# Side-chain replacements in a minibinder against SigE

The binder covered a patch of SigE, a chaperone protein from Salmonella typhimurium, where helices, a loop and a strand meet. Hydrophobic side chains lie there among polar and charged ones, many of them acidic.

Target sequence: MESLLNRLYDALGLDAPEDEPLLIIDDGIQVYFNESDHTLEMCCPFMPLPDDILTLQHFLRLNYTSAVTIGADADNTALVALYRLPQTSTEEEALTGFELFISNVKQLKEHYA

Starting binder, 66 residues: GKEMSPAMREKLLRALRVIVARAKPDLSPEEQEALTAEFMKELEEYHEAGYDAQNYLLKEMLSWIN

Folding the sequences together gives this model.
């Protein structure tokens, strides 16, 4: 059976994803995809990682209400938005999740970046 | 530009039908199919002019959710 990422790309009308899947969308939004046995992950850096502890605490609190997870990348250079779907998700769920992810990233970039 | 391949046409048409149904659920099936056909013509023209029709559809789909 095709992976959820392949099914998402096909549903979006795109060619099959390459080894390190990346979609570049308007406004410089770059979505990285990562798959594991159980999960499809979408990741988008949306601003430089702040040095200020109060700002970092603000983003930690935002996680209580945000539809996407807000964290730091592995190199501590950027705040990233993350969204995860089970590999058992339907095509409709993958499309809805992708749309939700992009909408939330756009709002984060517009409000904070 | 070159003519869109049958494989690409089928891929885009399938995606477009899903996207139109999601974006315009109030339209009848006939109206949805007419809209799909109209937009598919636009995608074909875009492709034949040498532009990236797949990216164009992605951008349009995302604009419809916002």
């Amino acid at each position: 059976m095709e992976s959820l990422l392949n099914r998402l790309y096909d549903a979006l009308g795109l060619d099959a994803p390459e080894d390190e899947p990346l979609l570049i969308i308007d406004d410089g939004i770059q979505v990285y995809f990562n798959e594991s046995d159980h999960t499809l992950e979408m990741c988008c850096p949306f601003m430089p990682l702040p040095d200020d502890i109060l700002t970092l605490q603000h983003f930690l609190r935002l996680n209580y209400t945000s539809a996407v997870t807000i964290g730091a990348d592995a190199d501590n250079t950027a705040l990233v938005a993350l969204y995860r779907l089970p590999q058992t998700s339907t095509e409709e769920e993958a499309l809805t999740g992708f749309e939700l992810f992009i909408s939330n990233v756009k709002q984060l970039k517009e409000h904070y970046a | 530009g070159k003519e869109m391949s049958p494989a690409m046409r089928e891929k885009l048409l399938r995606a477009l039908r899903v996207i139109v149904a999601r974006a315009k659920p109030d339209l009848s099936p006939e109206e949805q199919e007419a809209l799909t056909a109209e937009f598919m013509k636009e995608l074909e023209e875009y492709h034949e002019a040498g532009y990236d029709a797949q990216n164009y559809l992605l951008k349009e789909m995302l604009s419809w959710i916002n």

Every structure and binding outcome described here was computed, not measured.

In the starting model, the binder's third helix laid L58, M61 and L62 against a hydrophobic patch formed by target L12, I25, F98 and I102, while its first helix paired basic residues with SigE's acids. Each mutant was compared with the parent sequence, meaning the best design up to that point.

## L to M at position 27, F to K at position 39

This pair gave a predicted gain and entered the parent sequence. Neither position, one in a loop and one in the second helix, held a steady contact with SigE before or after, so the contacts do not explain the result.

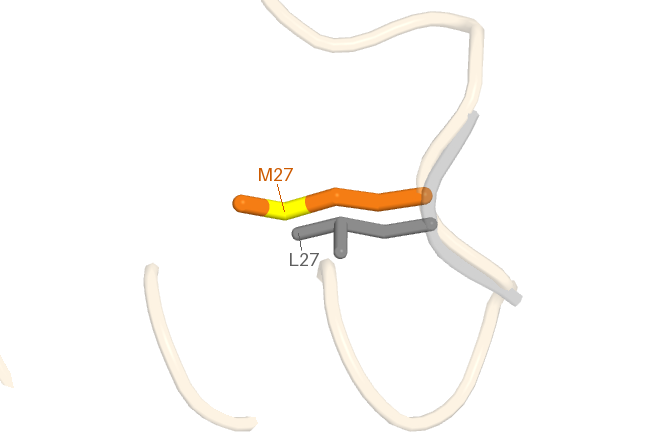
L to M at position 27, with no target residue near enough to draw; close-ups show old side chains in gray, new ones in orange and target residues in blue. These views use one predicted model apiece and draw its polar contacts as dashes; the text counts only contacts that most of the models share.

## M to L at position 61, I to S at position 65

The prediction was essentially unchanged, and the parent sequence stayed. Leucine in the third helix traded target F98 for L12 while still touching E99. Serine in the binder's tail also kept contact with target E99, suggesting that this contact did not require a large hydrophobic group.

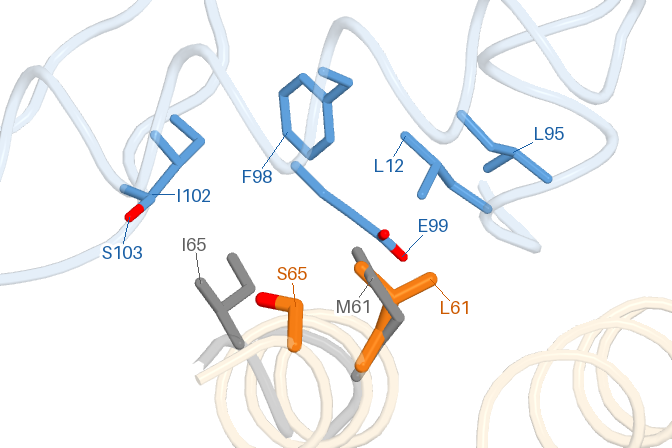
M to L at position 61 and I to S at position 65, with target L12, F98, E99 and I102.

## R to K at position 22, L to M at position 57

The calculation strongly disfavored this mutant. In the first helix, R22 had formed salt bridges with target E92 and E99, whereas the shorter lysine reached only E99. Binder Q54 also lost its hydrogen bond to target D15. Position 57, in the third helix, only grazed SigE with either residue, but the two replacements were not tested apart.

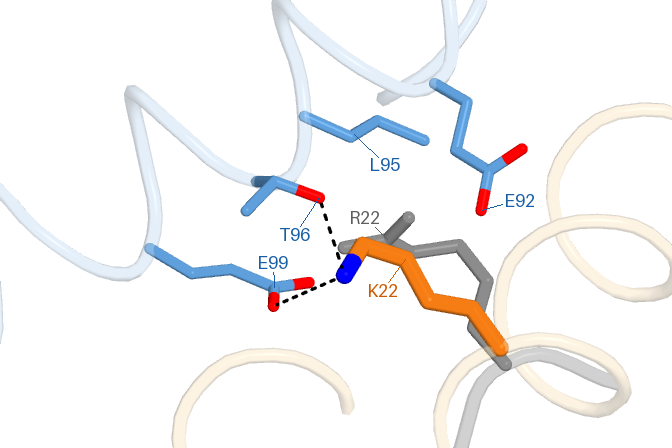
R to K at position 22, with target E92, L95, T96 and E99.

## R to Y at position 14, V to R at position 18

A predicted loss followed these first-helix replacements. Position 14 stayed at the fringe of the interface. Where valine had only brushed target L95, R18 lay against it and formed salt bridges with target E91 and E92. Those attractive contacts do not account for the loss, although exposed salt bridges often contribute little because water competes for both partners.

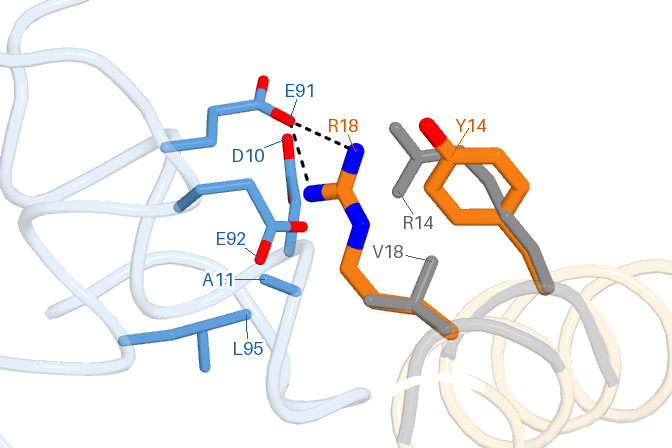
R to Y at position 14 and V to R at position 18, with target D10, E91, E92 and L95.

## K to I at position 11, L to V at position 58

The predicted loss was large, and the binder could no longer be placed reliably. K11, in the first helix, had paired with target D10, while L58 had nestled against target L12, I25 and F98. Removing the charge, shortening the hydrophobic anchor, or both could have been responsible.

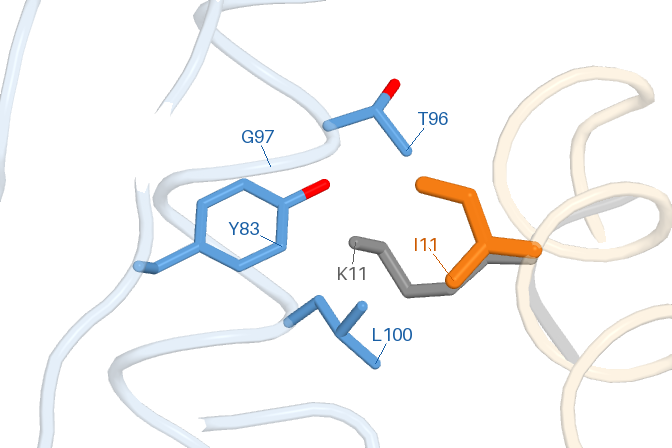
K to I at position 11, with the old binder overlaid on the new pose and target Y83, T96, G97 and L100.

## L to V at position 62

This single replacement was strongly favored by the calculation and was carried forward. Leucine had touched target I25 and I102. Valine kept I25, gave up I102 and made a backbone hydrogen bond to target K106. Elsewhere, binder L58 exchanged target L12 for L23, binder M61 picked up L12, and binder K11 hydrogen-bonded to the backbone of target L14. The smaller side chain may have let the third helix settle more comfortably.

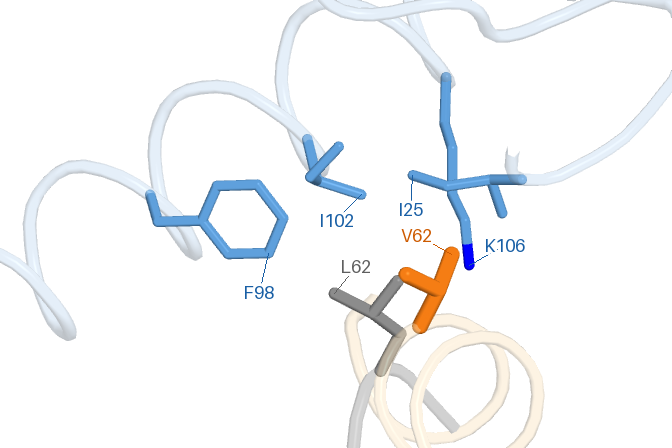
L to V at position 62, with target I25, F98, I102 and K106.

## A to R at position 49, K to N at position 59

A slight predicted gain brought both replacements into the parent sequence. Position 49, in the second helix, had no lasting target contact either way. In the third helix, K59 had rested on target I25, whereas N59 lay against target D26 and hydrogen-bonded to its backbone. Binder N55 also bonded to the backbone of target I24. Amides suit a strand's exposed backbone, which may explain the gain, though neither replacement was isolated.

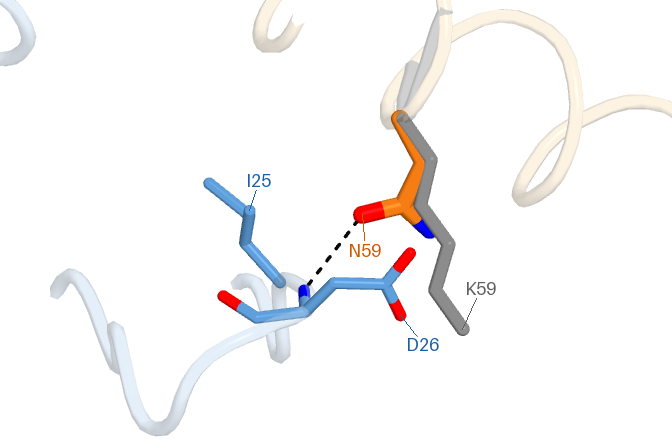
K to N at position 59, with target I25 and D26.

## D to S at position 52, N to Q at position 55

The calculation was indifferent to this pair, which was not kept. Loop position 52 still made no consistent contact, and glutamine preserved the bond to the backbone of target I24. Binder N59 gained a hydrogen bond to target D26, while binder L58 lost contact with target F98.

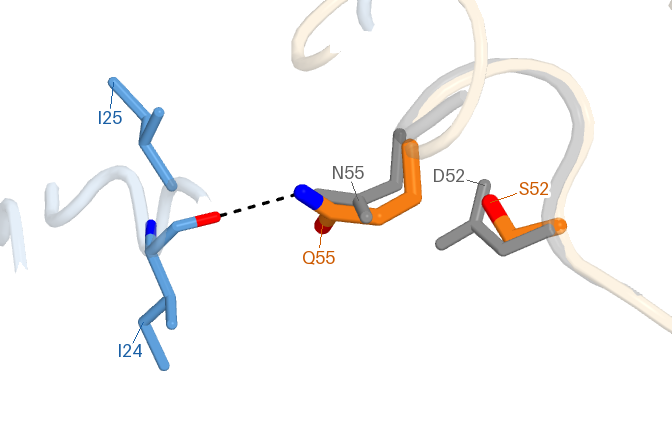
D to S at position 52 and N to Q at position 55, with target I24 and I25.

## L to G at position 57, M to I at position 61

This mutant was heavily disfavored by the calculation, which found no trustworthy binding arrangement. M61 had covered target L12, F98 and E99, while L57 had only skimmed L12. Glycine is a poor helix former and may have destabilized the third helix, but this mutant alone could not separate the two effects.

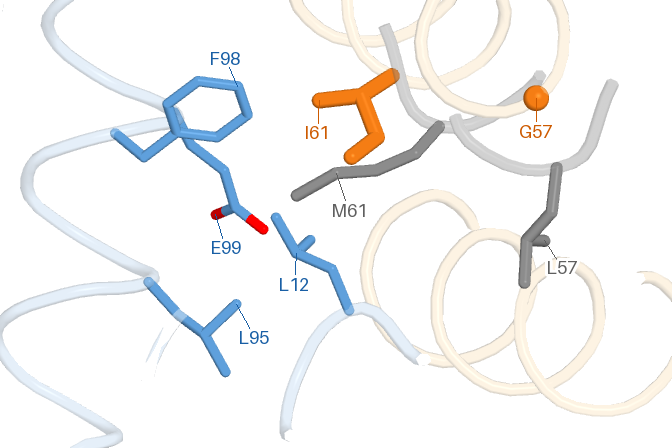
L to G at position 57 and M to I at position 61, with target L12, L95, F98 and E99.

## N to D at position 59

Aspartate produced a predicted loss. It kept the hydrogen bond to the backbone of target D26 but put a negative charge beside that acidic residue, a plausible source of repulsion. Binder K11 and N55 also lost their bonds to the target backbone.

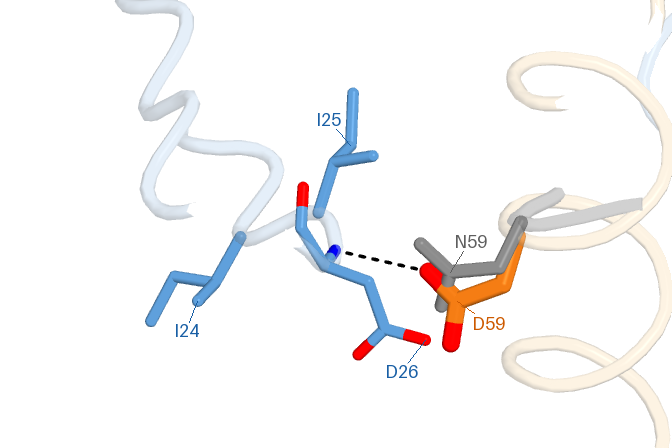
N to D at position 59, with target I24, I25 and D26.

## M to L at position 40, M to I at position 61

The computed result was a tie, leaving the parent sequence in place. Position 40, in the second helix, had no stable target contact in either form. Isoleucine retained target L12 but gave up F98 and E99. Its tolerance here points to glycine at binder position 57 as the likelier cause of the earlier large loss.

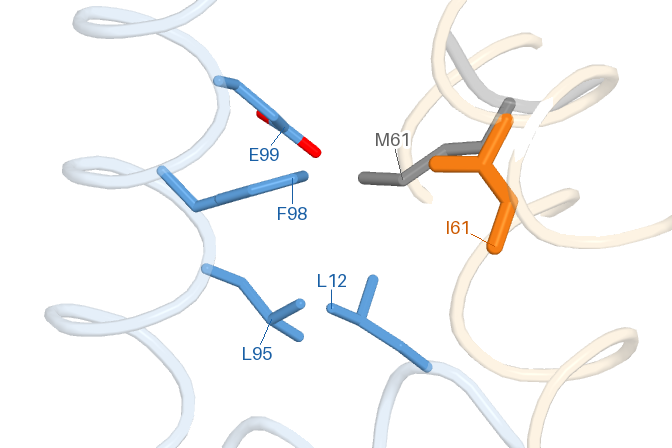
M to I at position 61, with target L12, L95, F98 and E99.

## N to D at position 59, M to Y at position 61

Neither gain nor loss was predicted, and the pair was set aside. D59 again sat near the like charge of target D26. Tyrosine kept methionine's contacts with target L12, F98 and E99 and added a hydrogen bond to E99. Since D59 alone was disfavored, tyrosine appeared to compensate, although it was never tried by itself.

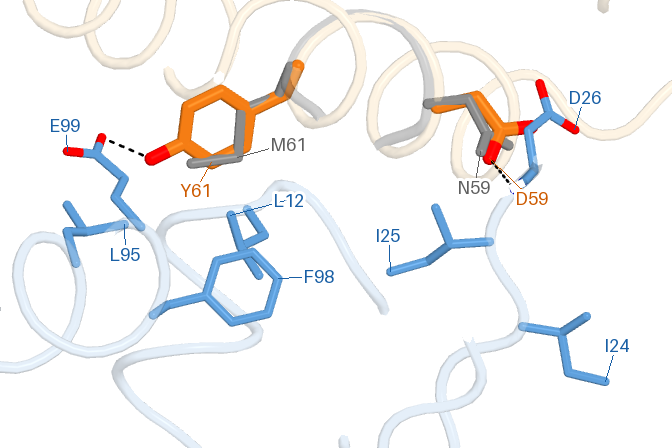
N to D at position 59 and M to Y at position 61, with target L12, D26, F98 and E99.

## S to E at position 63

A large predicted loss came from this third-helix replacement. Both residues made only glancing contact with target K106, so glutamate gained no salt bridge there. Binder M61 lost target L12 and E99, and binder K11 lost its bond to the backbone of target L14. This suggests a wider shift that the local contacts leave unexplained.

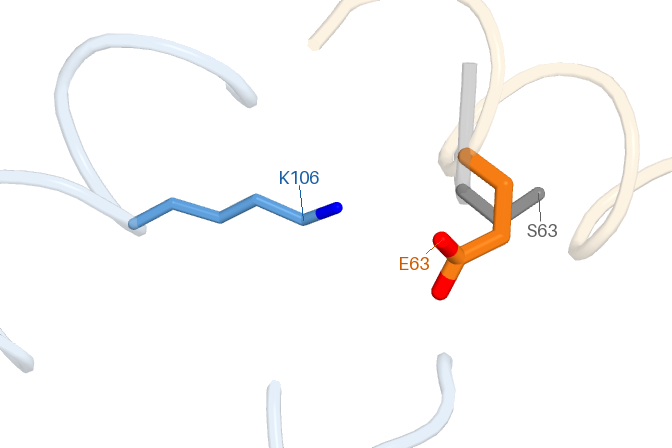
S to E at position 63, with target K106.

## N to Q at position 55

On its own, glutamine was neutral in the calculation and was not adopted. The longer amide still reached the backbone of target I24, and the surrounding contacts changed as they had when binder position 52 was also replaced. Either amide seemed to serve.

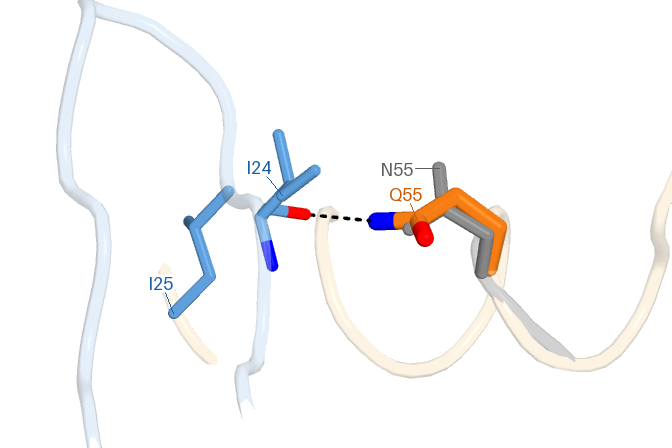
N to Q at position 55, with target I24 and I25.

## R to S at position 22

Serine was disfavored by the calculation. Arginine had lain against target L95, hydrogen-bonded to T96 and formed a salt bridge with E99, whereas serine managed only a hydrogen bond to E99. Together with the lysine mutant, this suggests that arginine's reach mattered as well as its charge.

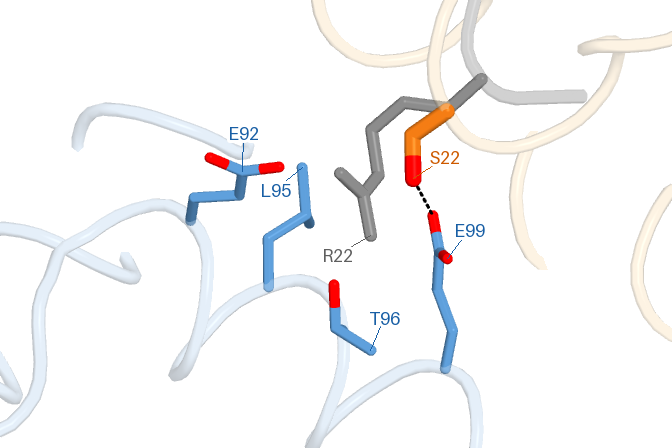
R to S at position 22, with target E92, L95, T96 and E99.

## The final design and what SigE wants

The best design carried M27, K39, R49, N59 and V62, a large predicted gain over the start, and its interface was modelled with confidence.

Final sequence: GKEMSPAMREKLLRALRVIVARAKPDMSPEEQEALTAEKMKELEEYHERGYDAQNYLLNEMVSWIN

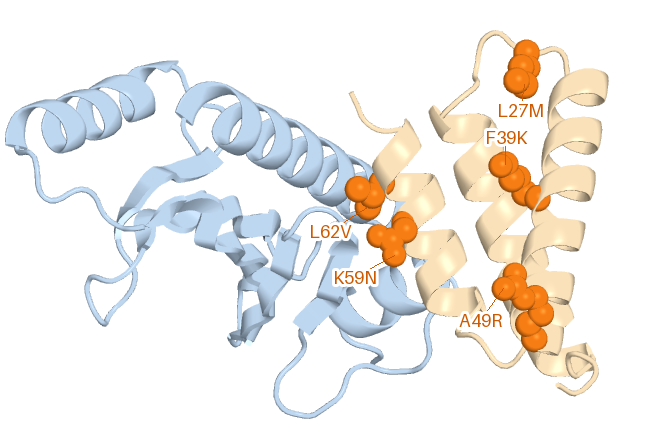
The final complex, with SigE in pale blue, the binder in pale orange and side chains that differ from the start as orange spheres.

The predictions favor a hydrophobic face on the binder's third helix: leucine at 58 against target L23, I25 and F98, and the smaller valine at 62 against target I25. Binder position 61 is more permissive, with methionine, leucine, isoleucine and tyrosine each reaching target L12 in tolerated combinations. Along the target strand, they favor neutral amides at binder positions 55 and 59. On the first helix, they favor arginine at 22 facing target E99, and possibly lysine at 11 beside the target loop.

They disfavor acids at binder positions 59 and 63, shorter side chains at 22, probably glycine at 57, and isoleucine at 11 combined with valine at 58. Extra salt bridges alone are no assurance of a predicted gain.